User: The target is shikimate kinase from Actinomycetes.

Target sequence: MTGPTAPTKPLAVLIGPPGSGKTTVARLLARRLGVGFRDTDRDLEAAAGRRIRELVEEEGEAHFRVREREAVHRALIEHGGVLALGGGAVLEESTQLLLRGHTVVHLAVSVGQLTRRIGTAASRPLLVDDPQARLRTLLTVRTPIYRRLATHTVCGDGPSRVVAARVAQLFAA

Starting minibinder: MKVELDGKEIDLDDAVMQQLSPDIRLYGKPLEDAEVRPSTVLLVDGEDKVKGAMEMSYSDFYDLIFEFKKQ

Modelled complex:
């Protein structure tokens, strides 16, 4: 009985917008749970045979999204620990279908927290500017999708170690 | 161009840059020694001072860049 290893399913898949802290929270959560951490950057580069920057510069967003989808689909059957997905990766319908049957944790971040993290907390007045408006639009469009995909939605505001502890509660015996 | 973050010098010559406003730029580059190679995303003002920093995957950094460029 020495056939190929059976497909592995992640213990937890973290989703949420860029800037929600998924990478840091996923890494801290994996440490807390004694499991591995993975996002899809290395898988994407391995499949493309080149660095992500070069792929985007030479072939553009559409090609990046194709490779991203491939990396995500592979990680969903190979990784048994905590998996963090890119914020746009889950917009692909085939990825959404594959997430059915997984434990999917949505890190919900308020517009205010996302704004502080990504850089509209500059010295400018508190008036809405172009970057903040774009972040609000991103959240308006994407939040319903993240909520629909999630088996759990967890508040992602605050320090990453606190958020990771909050997520870890879902796995407490 | 080089900036300081937490006492370390970071070279931005090879970083991806997105202008957010006349006074604010967003830079992202992989951490060279990271096992997963996440990007450090830096918010830099017009005086080349780092005003904020966060860790995100390179996939997330580009997702953000694509969203900002769609206008």
């Amino acid at each position: 009985m020495t056939g190929p290893t059976a497909p592995t399913k992640p213990l937890a898949v973290l989703i949420g917008p860029p800037g929600s802290g998924k990478t840091t929270v996923a890494r801290l959560l994996a440490r807390r749970l004694g499991v591995g951490f993975r996002d899809t950057d290395r898988d994407l580069e391995a499949a493309a045979g080149r660095r992500i920057r070069e792929l985007v510069e030479e072939e553009g967003e559409a090609h990046f999204r194709v490779r991203e989808r491939e990396a995500v689909h592979r990680a969903l059957i190979e990784h048994g620990g905590v998996l963090a997905l890119g914020g746009g990766a889950v917009l692909e319908e085939s990825t959404q279908l594959l997430l059915r049957g997984h434990t999917v944790v949505h890190l919900a971040v308020s517009v205010g927290q996302l704004t502080r993290r990504i850089g509209t907390a500059a010295s400018r007045p508190l008036l809405v500017d172009d970057p903040q408006a774009r972040l609000r639009t991103l959240l308006t469009v994407r939040t319903p999708i993240y909520r629909r995909l999630a088996t759990h939605t967890v508040c992602g505001d605050g320090p990453s170690r606190v958020v990771a502890a909050r997520v870890a509660q879902l796995f407490a015996a | 161009m080089k900036v300081e973050l937490d006492g370390k010098e970071i070279d931005l010559d090879d970083a991806v840059m997105q202008q957010l406003s006349p006074d604010i730029r967003l830079y992202g580059k992989p951490l060279e020694d990271a096992e997963v190679r996440p990007s450090t995303v830096l918010l830099v003002d017009g005086e080349d001072k780092v005003k904020g920093a966060m860790e995100m995957s390179y996939s997330d950094f580009y997702d953000l860049i694509f969203e900002f460029k769609k206008q």

Reply: Every structure and outcome here is a prediction from modelled target–binder complexes, not a measurement.

User: The first trial pairs Y58H with F66H. In the binder's helix, Tyr58 rests on target Ile52 and Arg53, its backbone bonded to Asp41, while Phe66 lies against Val56, Glu61 and Phe64. What happens?

Reply: The pair is predicted to be damaging. His58 loses Arg53, and His66 keeps only Glu61. Smaller, more polar rings probably cover this surface less well, though either mutation could be responsible.

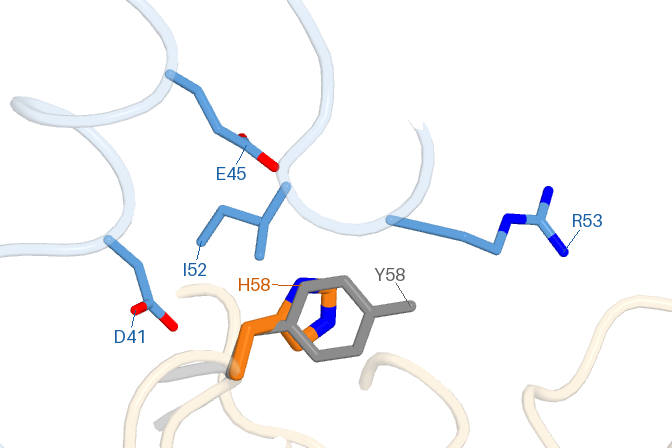
Y58H beside target Asp41, Ile52 and Arg53, with the old side chain gray, the new one orange and target residues blue. Only one of the repeated predictions is pictured each time, with dashes for its possible hydrogen bonds; some don't hold up in repeat predictions, and the text doesn't count them.

User: What about S57G with D63E? Binder Ser57 grazes target Thr23, Asp39 and Asp41. Asp63 touches Pro18, forms salt bridges with Arg65 and Arg142, and hydrogen-bonds to Gly88's backbone.

Reply: These are also predicted to be damaging. Glu63 keeps both bridges but loses the hydrogen bond and nears the target's negative Glu68. It may be too long, although Gly57 could also loosen its loop.

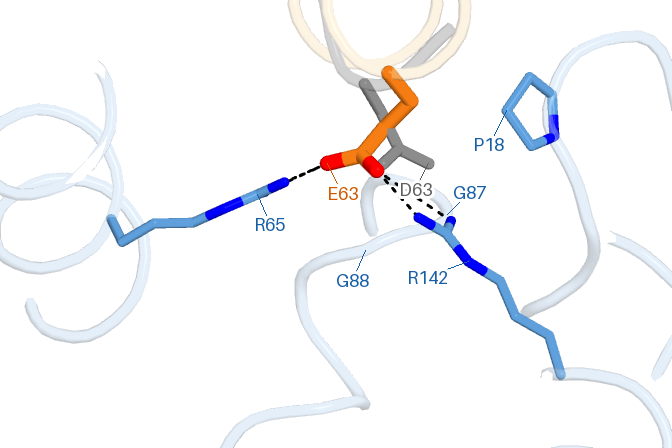
D63E with target Pro18, Arg65, Gly88 and Arg142.

User: And S21D with M54N? On the binder's strands, Ser21 has no lasting contact, and Met54 meets target Gly19 and Arg117.

Reply: They are predicted to be tolerated, with no real change. Asp21 stays clear of the target and Asn54 retains only Arg117, so the Gly19 contact seems dispensable.

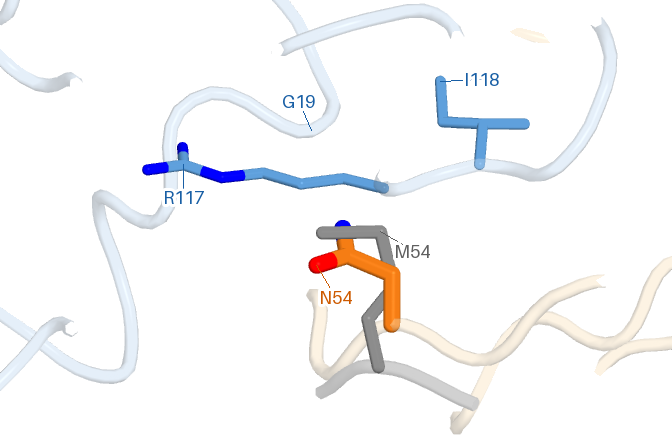
M54N with target Gly19, Arg117 and Ile118.

User: Binder Phe68, in the helix, nestles against target Pro131, Arg134 and Leu135, and its backbone bonds to Arg134. How does F68E fare?

Reply: It is predicted to be severely damaging, and no reliable binding arrangement emerges. A charged group probably suits this largely nonpolar patch poorly, even with an arginine nearby.

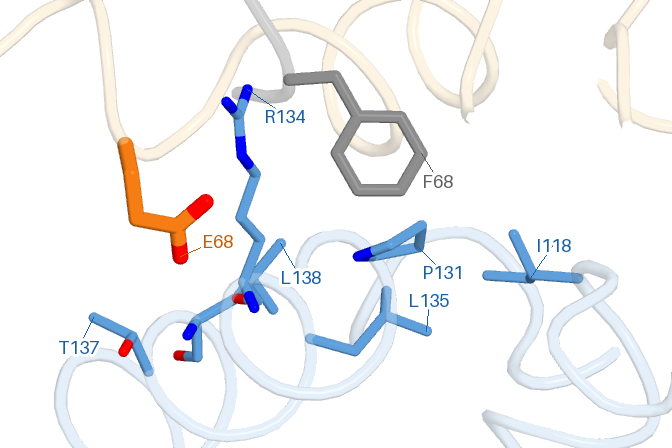
F68E laid onto the parent's pose, with target Pro131, Arg134 and Leu135.

User: What about F68A, at that same patch?

Reply: Alanine is predicted to be damaging, though less so than glutamate. The backbone bond survives, but the ring's packing disappears, as do contacts from binder Leu20 and Leu43. Together, these variants suggest a need for nonpolar bulk.

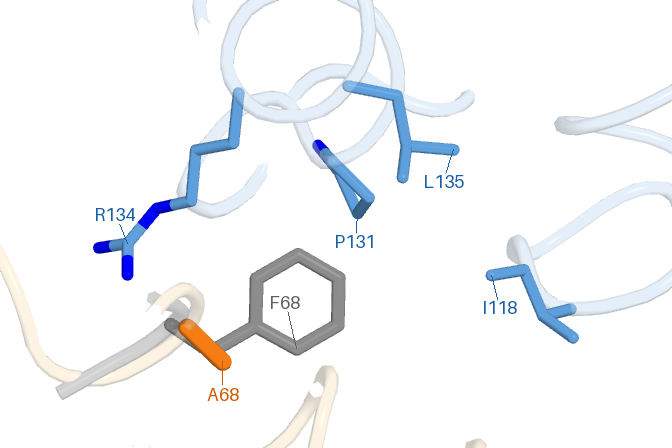
F68A with target Pro131, Arg134 and Leu135.

User: Next come K51L and M54Q. Binder Lys51 has no stable contact, while Met54, on the same strand, touches target Gly19 and Arg117.

Reply: The combination is predicted to be advantageous and becomes the parent. Leu51 settles against target Gly119, Ala122 and Ser123, Gln54 keeps methionine's partners, and binder Ala53 gains a backbone-to-backbone hydrogen bond with Arg117. The added packing plausibly helps, but neither mutation is tested alone.

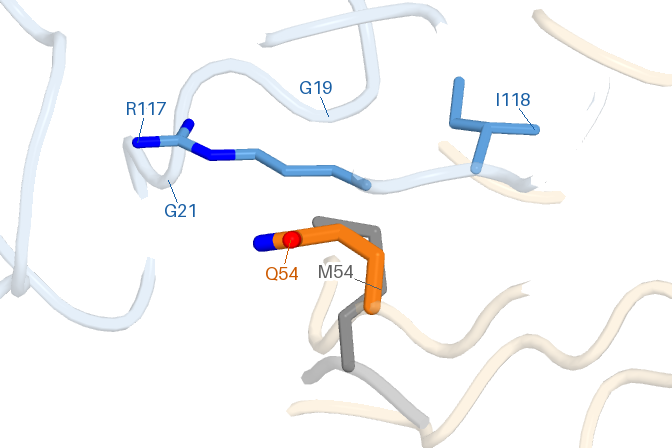
M54Q with target Gly19, Arg117 and Ile118.

User: In this parent, binder Tyr58 touches target Ile52 and bonds through its backbone to Asp41. What does Y58W do?

Reply: Tryptophan is predicted to be advantageous and is carried forward. Its partners are unchanged, so the contacts offer no explanation, though a broader ring may cover Ile52 better.

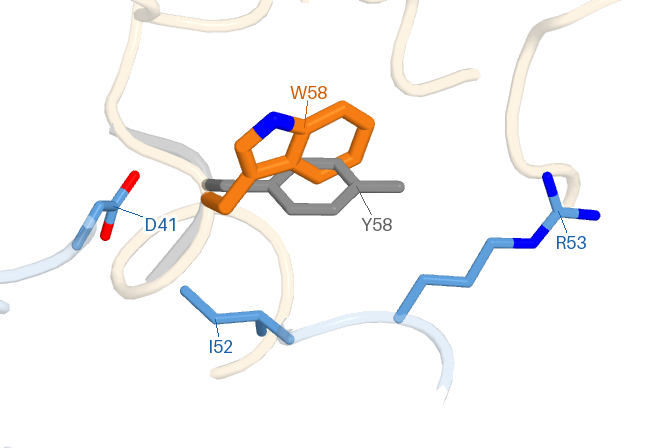
Y58W with target Asp41, Ile52 and Arg53.

User: One helical turn along, binder Tyr62 leans on target Ile52, Arg53 and Val56. What about Y62D?

Reply: That mutation is predicted to be damaging. Asp62 forms a salt bridge with Arg53 and keeps Val56, but loses Ile52. The charge pair apparently cannot replace the ring's packing.

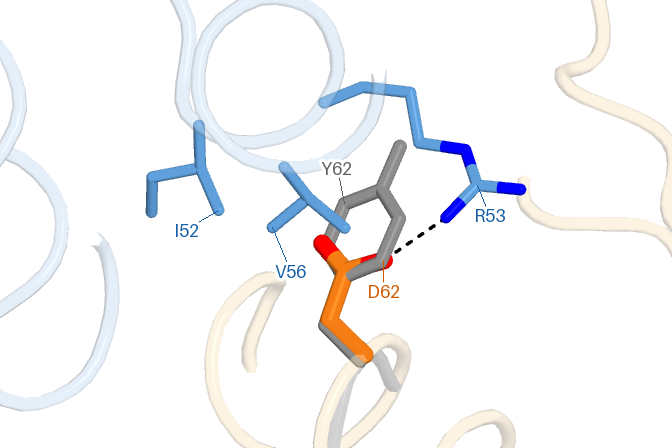
Y62D with target Ile52, Arg53 and Val56.

User: And L51V, where the binder's leucine meets target Gly119, Ala122 and Ser123?

Reply: Valine is predicted to be damaging. It only brushes Gly119, probably lacking leucine's reach, and a new contact between binder Ser21 and target Pro131 does not compensate.

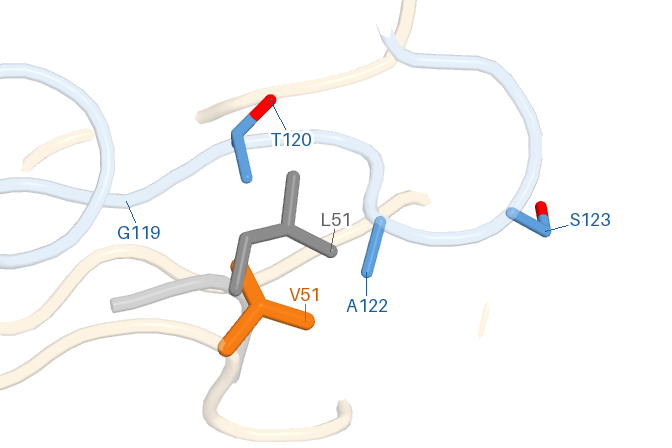
L51V with target Gly119, Ala122 and Ser123.

User: How about P38Q with T40L? They share a binder strand, where Pro38 touches target Thr23 and Thr40 has no regular partner.

Reply: Together they are predicted to be advantageous, giving a new parent. Gln38 still touches Thr23, and Leu40 remains unengaged. Target Arg27 trades its salt bridge with binder Glu55 for one with Glu35. These contacts do not clearly explain the gain, though replacing proline may favor the strand.

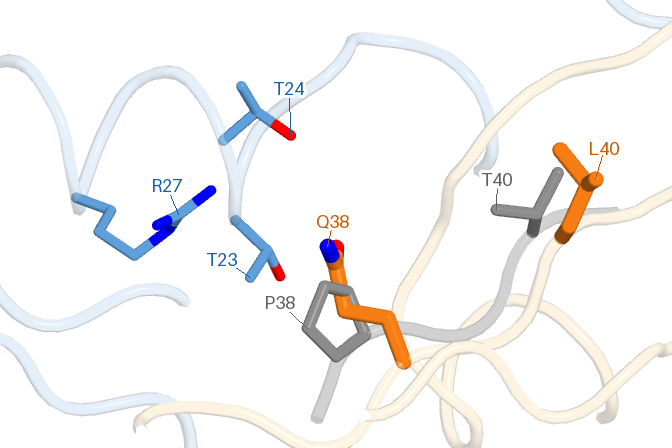
P38Q and T40L with target Thr23, Thr24 and Arg27.

User: Now R37V with L51I. Binder Arg37 pairs with target Glu45 but also lies against the like-charged Arg51. Binder Leu51 contacts Gly119, Ala122 and Ser123.

Reply: The prediction is that this is damaging. Val37 touches target Asp41 and Arg42 without the bridge, and Ile51 merely skims Gly119, Thr120 and Arg124. As with Val51, branching near the backbone may fit poorly, though this trial cannot separate the mutations.

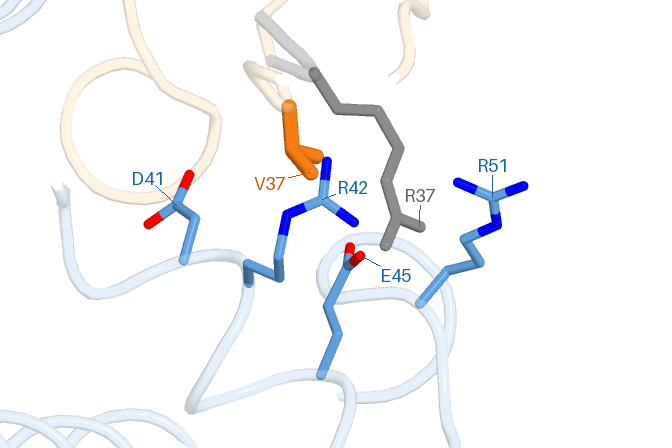
R37V with target Asp41, Arg42, Glu45 and Arg51.

User: What of G52K with F66D? Binder Gly52 lightly touches target Arg116 through Gly119, and Phe66 sits against Val56, Glu61 and Phe64.

Reply: They are predicted to be severely damaging, and the binder shifts position. Lys52 presses on Ile118 and Gly119, while Asp66 loses the ring's packing and faces negative Glu61. Crowding and repulsion could both contribute.

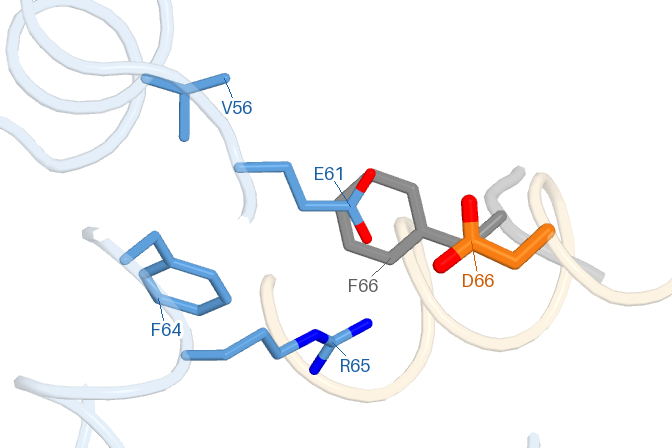
F66D with target Val56, Glu61 and Phe64.

User: Binder Gln38 touches target Thr23. What happens with Q38L?

Reply: Leucine is predicted to be damaging. It contacts target Ile118 instead, binder Leu40 reaches Gly119 and Thr120, and binder Val36 and Arg37 lose their partners Phe37 and Glu45. The strand seems to settle in a less favorable place.

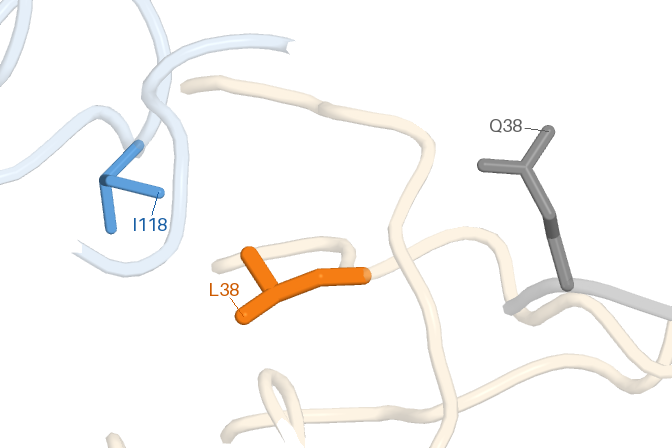
Q38L near target Ile118, with the old binder laid onto the new pose.

User: And R37Q with Q54V? Binder Arg37 lies by target Glu45 and Arg51, and Gln54 by Gly19 and Arg117.

Reply: This pair is predicted to be tolerated, ranking about level with the parent, which stays. Gln37 makes only glancing contacts, and Val54 touches Arg117 and Ile118. Losing an attraction and a repulsion at position 37 may roughly cancel out.

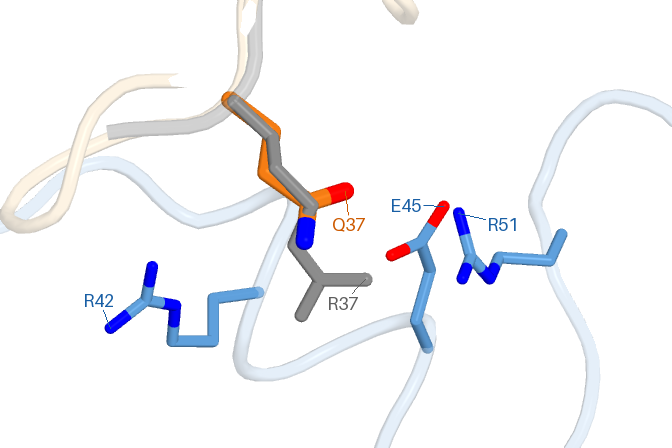
R37Q with target Arg42, Glu45 and Arg51.

User: In the binder's helix, Leu64 fits against target Pro18 and Ile118. What about L64Y?

Reply: It is predicted to be damaging. Tyr64 keeps both partners and adds Leu135, but binder Leu51 loses its packing. The larger ring may push that strand away.

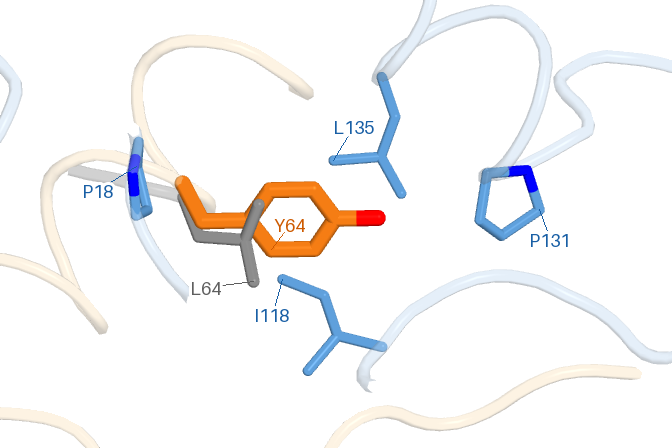
L64Y with target Pro18, Ile118 and Leu135.

User: Binder Val36, on a strand, touches target Arg27 and Phe37. How does V36E do?

Reply: Glutamate is predicted to be tolerated, without a gain. It gives up Phe37 and forms a salt bridge with Arg27, while binder Glu35 loses its own. One bridge apparently just replaces another.

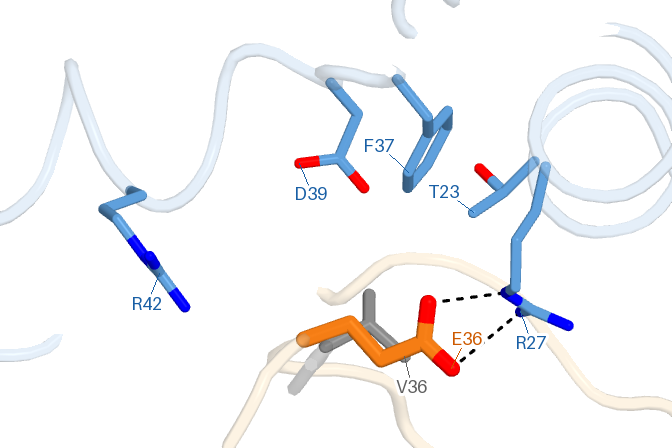
V36E with target Arg27 and Phe37.

User: What about E32V? This binder strand residue only grazes target Arg51.

Reply: The mutation is predicted to be neutral. Val32 makes no persistent contact, suggesting a peripheral position. The bridge from binder Glu35 to target Arg27 also lapses, at no evident cost.

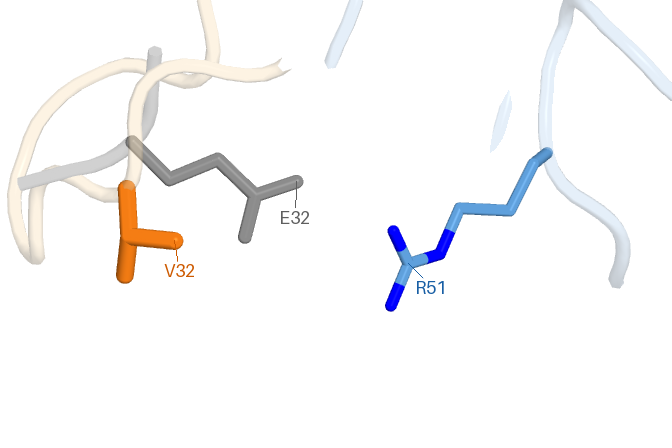
E32V near target Arg51.

User: And E35Y with E55S? Binder Glu35, in a loop, pairs with target Arg27, while Glu55 hardly reaches Thr24.

Reply: These are predicted to be tolerated, leaving the parent in place. Tyr35 lies against target Arg27 and Phe37, and Ser55 remains marginal. Packing may stand in for the salt bridge.

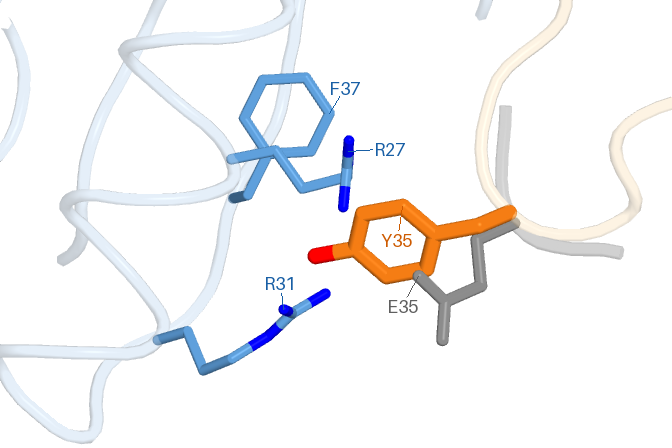
E35Y with target Arg27 and Phe37.

User: Which design is best overall?

Reply: The one carrying P38Q, T40L, K51L, M54Q and Y58W. It is predicted to be far better than the start, with a confidently modelled interface.

Final sequence: MKVELDGKEIDLDDAVMQQLSPDIRLYGKPLEDAEVRQSLVLLVDGEDKVLGAQEMSWSDFYDLIFEFKKQ

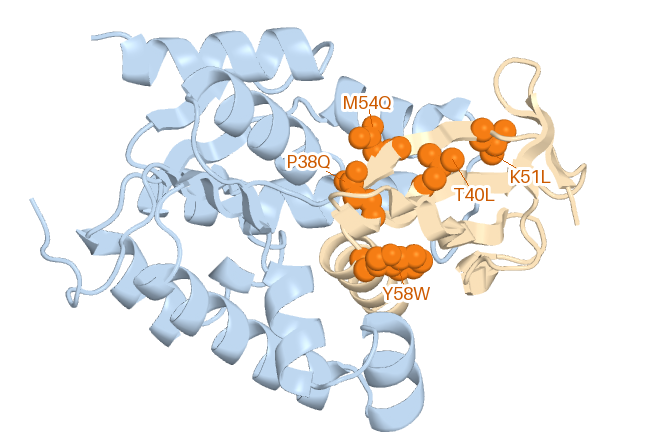
The final complex, with the target pale blue, the binder pale orange and side chains differing from the start as orange spheres.

User: What does this target want from a binder?

Reply: The predictions favor aromatic side chains along the binder's helix: Trp58 and Tyr62 around target Ile52, Phe66 against Val56 and Phe64, and Phe68 by Pro131 and Arg134. Between them, binder Asp60 and Asp63 pair with target Lys22, Arg65 and Arg142 and bond to the backbone of Gly87 and Gly88, while Glu67 also pairs with Arg142. Asp60 and Glu67 are never varied, so their importance is inferred from contacts alone.

Elsewhere on the binder, the predictions favor leucine at 51 and 64, and glutamine over leucine at 38. Positions 21, 32, 35, 36, 37, 54 and 55 appear more forgiving.

They disfavor shrinking the aromatics or replacing them with acids, putting a bulky ring at 64, and using valine at 51. Evidence from paired mutations also cautions against Ile51, Lys52 and Glu63. An added salt bridge or contact is not predicted to help when it costs the packing already in place.